The target is a VWFC domain-containing protein from Ostreidae.

Target sequence: MYSKVLLSLFAVACALPTDLVPTPQCLYNGHIYPPGTFQPSVCVHCQCSSTGQVTCAPQFCPPPICVDAVKDPSKCCPVCPNGRNCRISGDGTVVKFGENYFDGSQECHCPSHGSFEAECIYV

Starting antibody Fv, numbered sequentially along each chain (H: heavy, L: light, with target residues unprefixed): VH: EVQLQQSGAELVRPGALVKLSCKASGFTITDHAIHWVKQRPEQGLEWIGWISPEEDYTIYDPRFRGKASITADTSSNTAYLQLSSLTSEDAAVYYCATFISTAGTSRAYWGQGTTLTVSA VL: DIQMTQSPSSLFASLGGKVTITCKASQDIDKFLAWFQHKPGKGPRLLIHYAEYLQPGIPSRFSGSGSGRDYSFSISNLEPEDIATYYCLQLWGLSTFGGGTKLEIK

Folding the sequences together gives this model.
């Protein structure tokens, strides 16, 4: 990608980006960005200032609301594609939110208020 | 300016219950999770749990289940940590924290800490 | 639960020297790891987030790296103000701290 600074032909033949102070732009990892926000990777968000300064930071993710969260390559933060599932604490069995689970001796469910742990009653 | 202001030091008896507060300013607590951390001098830092924005969803480290209860009051922009059945093992400094990301910045904010002393 | 194994538990080093601290997670945490400095009487101070991103105002002599389950944190050109306990914190799931590394400088 060639620089828009090459459009600055009216005063001095120097190809410096700031000679005539044209539209401010940011160079980041070989790419040119206009002022505003941009996201060079799924977890990093950046700001190009009106003066051409770049600041970048990785996103903080909230803790996932399920025990079986997975990484989706198109998203920064872990996702819960199977719902707000919980786990039986003793053996780690995943229980689907909204369903009762029976293992032969206990009936378990995920609490409606949210929890990583299933509530179980022996039967 | 983002700040977390915690309640003052507490001196309580074994078996009692205490409720610590963490008042947020500069942001609305429904927008960012509030985390609670326990610090004892020789045991380091322990994550207690957190409360999710908007969801009334609270997650606890297993070591604190039955001990800790985390709540929030959106009208006062305040999170709470309640500790029950206090013992000498609960004597610690307790911090609240939040993590805020905006375009180009990501920052951690901590309260000043609340010292809890448990004494007969 | 994701366990964090932080090594070493304590370090002695010289002014101007370099130290390295490691954290190993019990499962892949996809760079969701932060490094904190903790001094007595103060709350923890975030140094590095997402394994390698330095917080504003933190000197470039602090660095972090790693991926998957294996992460490291280094301080070069050690200064007296670096005397502290350092912790990793995983932020993938239910957050857990490493055991901490107490740094002393002689």
């Amino acid at each position: 990608m060639y620089s828009k600074v090459l459009l600055s032909l009216f005063a001095v033949a120097c190809a410096l980006p700031t000679d005539l102070v044209p539209t401010p732009q940011c160079l980041y990892n070989g790419h040119i960005y206009p002022p505003g926000t941009f996201q060079p990777s799924v977890c990093v968000h950046c700001q190009c200032s009106s003066t051409g300064q770049v600041t970048c930071a990785p996103q903080f993710c909230p803790p996932p609301i399920c025990v079986d969260a997975v990484k989706d390559p198109s998203k920064c933060c872990p996702v819960c594609p199977n719902g707000r599932n919980c786990r039986i604490s003793g053996d780690g069995t995943v229980v689907k939110f909204g369903e009762n689970y029976f293992d032969g001796s206990q009936e378990c469910h995920c609490p409606s208020h949210g929890s990583f742990e299933a509530e179980c009653i022996y039967v | 300016e983002v700040q977390l202001q915690q309640s003052g030091a507490e001196l309580v008896r074994p078996g009692a219950l205490v409720k610590l507060s963490c008042k947020a300013s500069g942001f609305t607590i429904t927008d960012h999770a509030i985390h609670w951390v326990k610090q004892r001098p020789e045991q380091g830092l322990e994550w207690i749990g957190w409360i999710s924005p908007e969801e009334d969803y609270t997650i606890y480290d297993p070591r604190f289940r039955g001990k800790a209860s985390i709540t929030a009051d959106t009208s006062s922009n305040t999170a709470y940590l309640q500790l029950s059945s206090l013992t000498s093992e609960d004597a610690a400094v307790y911090y609240c924290a939040t993590f805020i990301s905006t375009a180009g910045t990501s920052r951690a904010y901590w309260g000043q800490g609340t010292t809890l002393t448990v004494s007969a | 639960d994701i366990q964090m194994t932080q090594s070493p538990s304590s370090l002695f080093a010289s002014l101007g020297g370099k130290v390295t601290i490691t954290c190993k997670a019990s499962q892949d945490i996809d760079k969701f790891l932060a490094w904190f400095q903790h001094k007595p009487g103060k709350g923890p101070r975030l140094l590095i987030h997402y394994a390698e991103y330095l917080q504003p105002g933190i000197p470039s002599r602090f660095s972090g790296s790693g991926s998957g389950r294996d992460y490291s944190f280094s301080i070069s050109n050690l200064e007296p103000e670096d005397i502290a306990t350092y912790y990793c914190l995983q932020l993938w799931g239910l957050s857990t701290f490493g055991g901490g590394t107490k740094l002393e400088i002689k």

All structures and binding effects described here are computed, and none has been tested experimentally.

## Design 1

Replacing H:phenylalanine 99 to arginine and H:serine 101 to glycine is predicted to destabilize the complex greatly. H:Arg99 still touches Phe60, but H:Gly101 cannot make the serine's hydrogen bond to that residue's backbone. Bonds to His45 and Pro58 also disappear, as does L:Leu46 packing against Phe60. A charge beside this nonpolar ring and a more flexible CDR-H3 may both contribute.

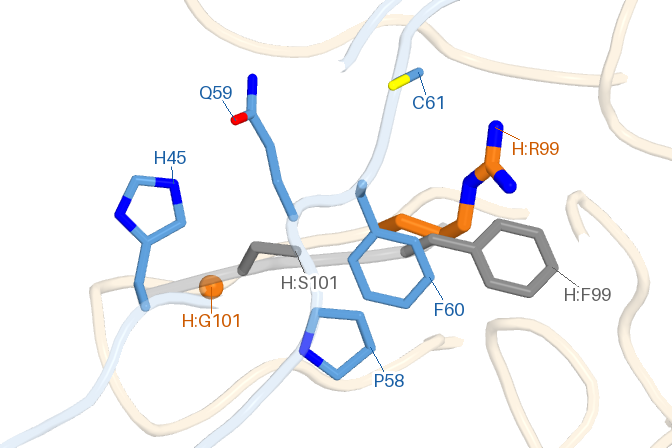
H:Phe99 to Arg and H:Ser101 to Gly near Pro58 and Phe60, with old side chains gray, new ones orange and target residues blue. In every panel, a dashed line is a polar contact in that particular model; the description keeps to bonds found in a majority of the models.

## Design 2

With H:tyrosine 57 to valine and H:arginine 107 to isoleucine, the score is essentially unchanged. H:Val57 keeps the packing against Ile65 and Arg84 but gives up hydrogen bonds to the Ile65 and Ser115 backbones, which suggests that these are dispensable. H:107 only grazes Phe60 in either form. The starting antibody remains the parent sequence.

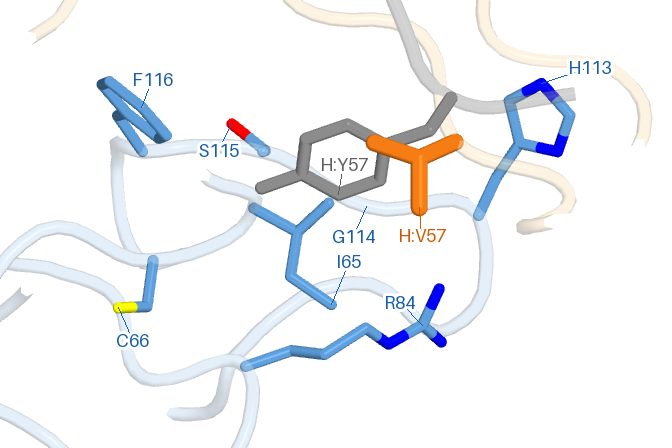
H:Tyr57 to Val beside Ile65, Arg84 and Ser115.

## Design 3

Combining H:serine 101 to glycine with L:phenylalanine 32 to tryptophan gives an expected weaker binder. The hydrogen bond to Phe60 is again lost, while the larger L:Trp32 retains Cys43, Cys61 and Cys76 but not Pro78. Both glycine designs fare poorly, pointing to a role for the serine hydroxyl, although neither isolates it.

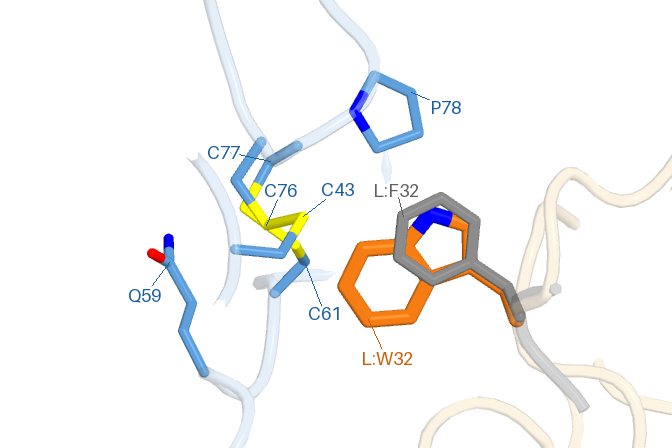
L:Phe32 to Trp among Cys43, Cys61, Cys76 and Pro78.

## Design 4

Three replacements, H:serine 101 to threonine, L:phenylalanine 32 to isoleucine and L:tyrosine 50 to asparagine, leave predicted stability about the same. Threonine preserves the hydroxyl and its bond to Phe60, and adds contact with Gln59. Both smaller light-chain residues lose Cys43, a loss that seems tolerable or is offset.

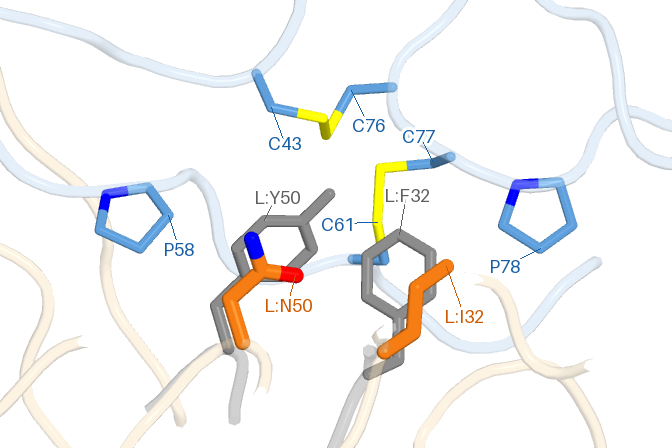
L:Phe32 to Ile and L:Tyr50 to Asn near Cys43, Pro58 and Cys61.

## Design 5

The pairing of H:serine 106 to glutamate and L:tyrosine 53 to isoleucine is far inferior by the score. No reliable binding arrangement emerges, so the new contacts are unknown. H:Ser106 normally bonds to the Pro58 backbone and lies against Phe60, a space that plausibly cannot accommodate a long, charged side chain.

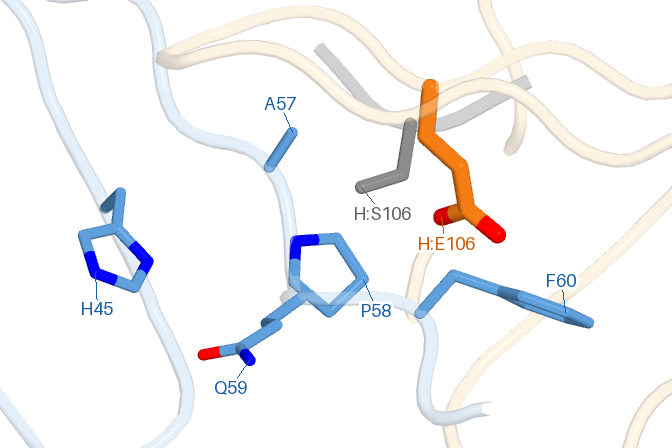
H:Ser106 to Glu beside Pro58 and Phe60.

## Design 6

Predicted binding holds steady with H:arginine in place of tyrosine 57 and L:tyrosine 53 changed to threonine. H:Arg57 keeps contact with Ile65 despite approaching the like-charged Arg84, and L:Thr53 retains Pro58 without Val44. This tolerance at L:53 makes the glutamate the likelier cause of the previous result.

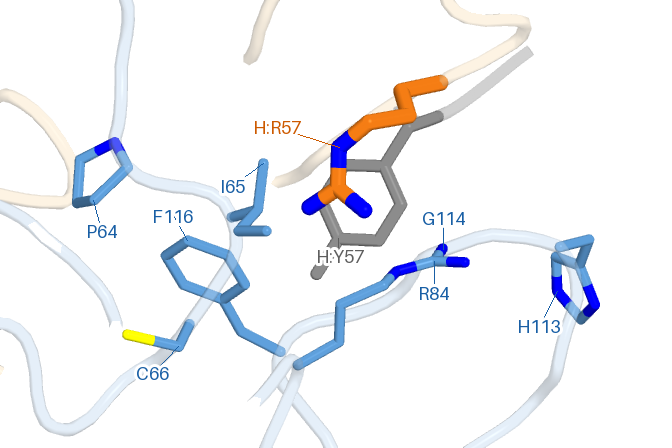
H:Tyr57 to Arg near Ile65 and Arg84.

## Design 7

Together, H:glycine 104 to valine, L:tryptophan 92 to tyrosine and L:serine 95 to arginine are predicted to stabilize the complex. Where the serine made no consistent contact, L:Arg95 reaches the Cys61 backbone with a hydrogen bond and packs against Pro63. H:Val104 loses the backbone bond to His45, and L:Tyr92 keeps Pro78 but releases Val70 and Lys71. Elsewhere, H:Asp56 gains a backbone bond to Gly114. The arginine's reach is a plausible, unisolated source of the gain. This design becomes the parent sequence.

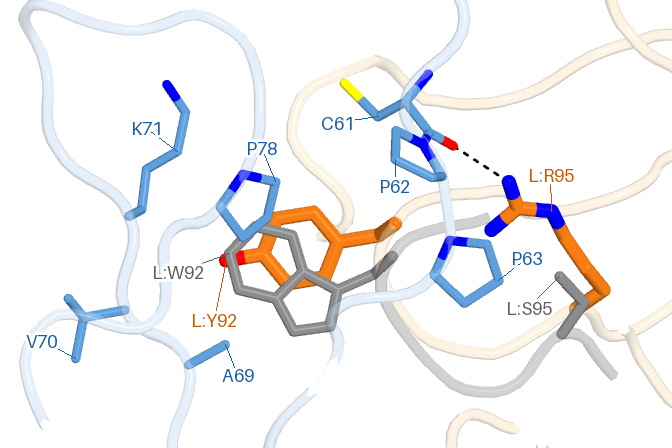
L:Trp92 to Tyr and L:Ser95 to Arg near Cys61, Pro63, Lys71 and Pro78.

## Design 8

Changing L:tyrosine 50 to aspartate, L:tyrosine 53 to tryptophan and L:arginine 95 to glutamine yields an expected much weaker binder. L:Asp50 loses Cys43 and Val44 and places a charge against Pro58. L:Trp53 packs as before but lacks the parent's hydrogen bond to Tyr28. The shorter L:Gln95 no longer bonds to Cys61 and scarcely reaches Pro63. The result fits a role for the arginine, although the aspartate could also be costly.

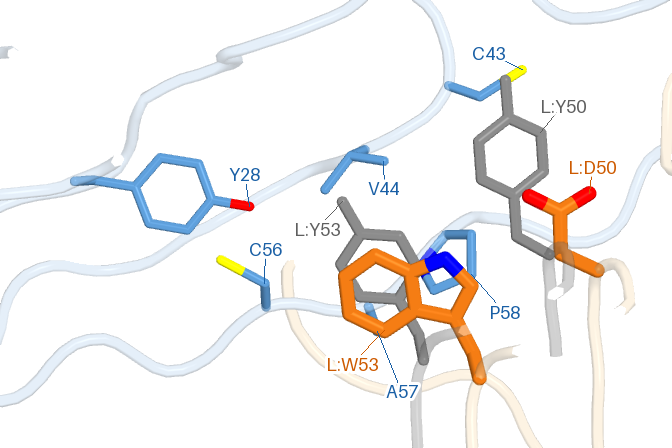
L:Tyr53 to Trp and L:Tyr50 to Asp near Tyr28, Cys43, Val44 and Pro58.

## Design 9

A design carrying H:tyrosine 57 to phenylalanine and L:tyrosine 92 to aspartate is superior by the score. H:Phe57 sheds the hydroxyl's hydrogen bonds yet still packs against Ile65, Arg84 and the Gly114 to Phe116 stretch. L:Asp92 exchanges Pro78 packing for a salt bridge with Lys71, which already pairs with L:Asp30. Charge complementarity may explain the gain, though the replacements are not separated. Both enter the parent sequence.

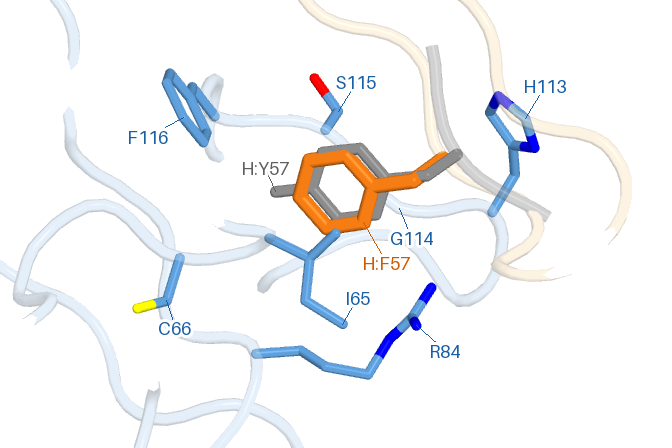
H:Tyr57 to Phe against Ile65, Arg84 and Phe116.

## Design 10

No appreciable change in predicted stability follows H:threonine 105 to aspartate and L:tyrosine 53 to phenylalanine. H:105 stays marginal, near Ala57. L:Phe53 preserves packing against Val44, Cys56 and Pro58, so the lost bond to Tyr28 appears to matter little.

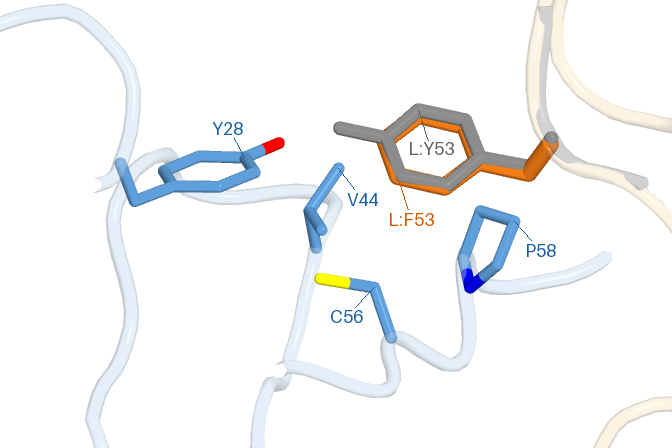
L:Tyr53 to Phe near Tyr28, Val44, Cys56 and Pro58.

## Design 11

The replacements H:aspartate 56 to serine, H:phenylalanine 57 to histidine and L:leucine 94 to methionine are predicted to destabilize the complex. H:Ser56 keeps His113 but loses the bonds to Arg84 and Gly114. H:His57 bonds to the Ile65 backbone while losing Arg84, Ser115 and Phe116, and L:Met94 still meets Phe116. H:Trp50 and H:Glu55 also leave Ile65, suggesting a general loosening of CDR-H2.

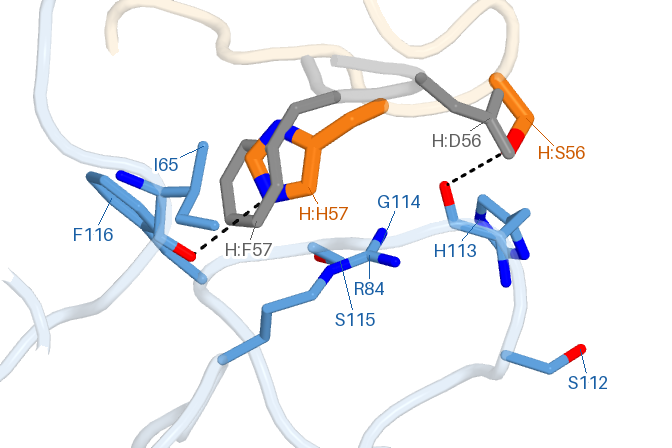
H:Phe57 to His and H:Asp56 to Ser near Ile65, Arg84, His113 and Gly114.

## Design 12

Joining H:arginine 107 to leucine with L:tyrosine 53 to phenylalanine matches the parent sequence by the score. H:Leu107 remains peripheral to Phe60, and L:Phe53 again packs without bonding to Tyr28. L:Leu94 loses Phe116 at no evident cost.

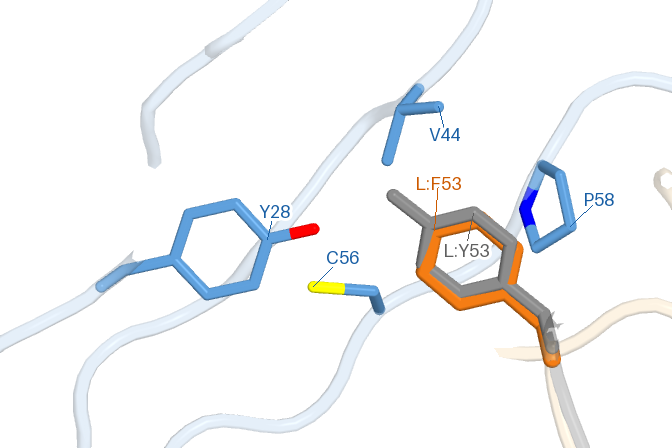
L:Tyr53 to Phe beside Val44, Cys56 and Pro58.

## Design 13

With H:isoleucine 100 to methionine and L:tyrosine 53 to glutamate, expected binding is comparable. Neither residue at H:100 does more than brush Phe60. L:Glu53 loses Val44 but maintains the Tyr28 bond and packs against Tyr28, Cys56 and Pro58. A hydrogen-bonding partner may be what makes the charge acceptable here.

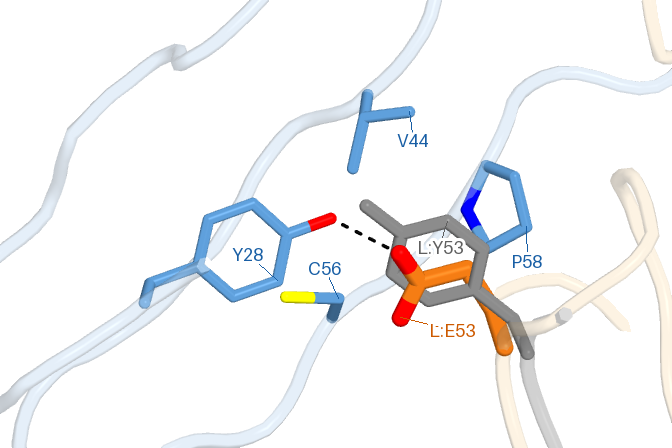
L:Tyr53 to Glu near Tyr28, Cys56 and Pro58.

## Design 14

The score barely moves for H:threonine 102 to isoleucine and L:aspartate 28 to asparagine. H:Ile102 loses a faint contact with Ala57, and L:28 remains at the fringe of Lys71. Unlike L:Asp30 and L:Asp92, this aspartate has no salt bridge to lose.

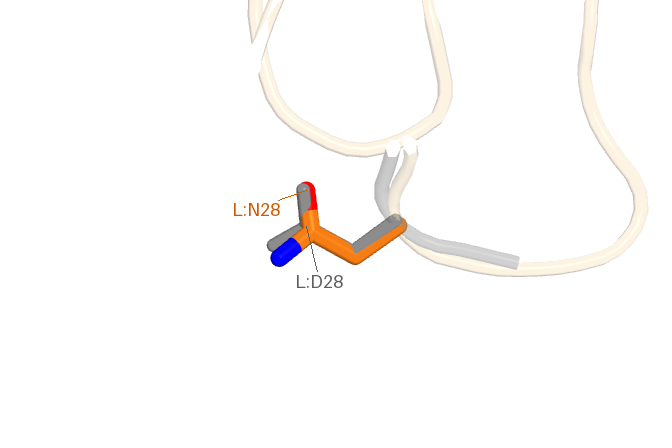
L:Asp28 to Asn, with no target residue near enough to be drawn.

## Design 15

Predicted stability is similar after H:arginine 107 to leucine, L:tyrosine 53 to phenylalanine and L:leucine 94 to proline. The first two behave as in design 12, and L:Pro94 packs against Phe116 like the parent's leucine. Either nonpolar side chain seems adequate there.

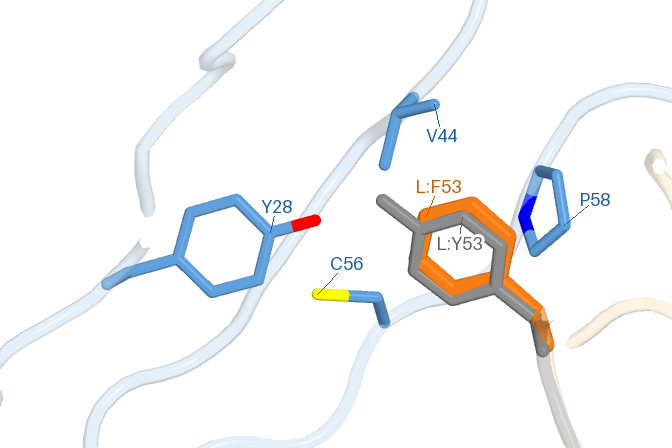
L:Tyr53 to Phe alongside Tyr28, Val44 and Pro58.

## Design 16

Introducing H:histidine 35 to isoleucine, H:glutamate 55 to glutamine and H:threonine 58 to leucine gives an expected weaker binder. H:Ile35 loses a slight contact with Pro63, whereas H:Gln55 preserves the interactions with Ile65 and Arg84. H:Leu58 forfeits hydrogen bonds to His113 and Gly114, and H:Trp50 shifts from Ile65 toward Pro62. Loss of the threonine's bonds is the most apparent explanation, though it is not tested alone.

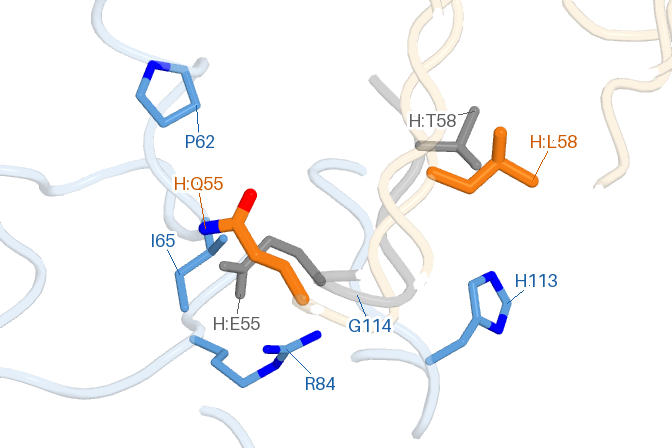
H:Glu55 to Gln and H:Thr58 to Leu near Ile65, Arg84, His113 and Gly114.

## Preferences of the target

Design 9 is the best overall and is predicted to bind far more strongly than the starting antibody, with a confidently modelled interface. It carries H:Phe57, H:Val104, L:Asp92 and L:Arg95.

Final sequence: VH: EVQLQQSGAELVRPGALVKLSCKASGFTITDHAIHWVKQRPEQGLEWIGWISPEEDFTIYDPRFRGKASITADTSSNTAYLQLSSLTSEDAAVYYCATFISTAVTSRAYWGQGTTLTVSA VL: DIQMTQSPSSLFASLGGKVTITCKASQDIDKFLAWFQHKPGKGPRLLIHYAEYLQPGIPSRFSGSGSGRDYSFSISNLEPEDIATYYCLQLDGLRTFGGGTKLEIK

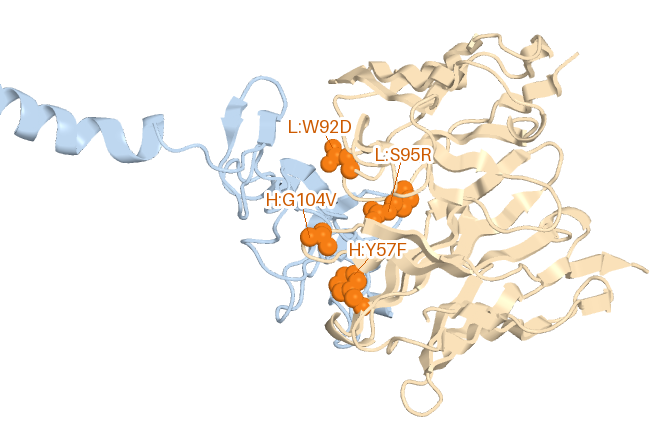
The final complex, with the target pale blue, the binder pale orange and the side chains that differ from the start as orange spheres.

The predictions favor enclosing Phe60 with H:Phe99 and L:Leu46, while small hydroxyl residues at H:101 and H:106 bond to the nearby backbone. They also favor arginine at L:95 reaching Cys61 and Pro63, and aspartates at L:30 and L:92 facing Lys71. In CDR-H2, the preferred arrangement is phenylalanine at H:57 against Ile65 and Phe116, flanked by H:Asp56 and H:Thr58 bonding to His113 and Gly114. Positions L:53, H:100, H:102, H:105 and H:107 accept substitution with little predicted change.

The predictions argue against new charges at H:99, H:106 or L:50, glycine at H:101, a shorter residue at L:95, and disruption of the bonds made by H:56 and H:58. Because every design combines replacements, each single-position preference remains an inference.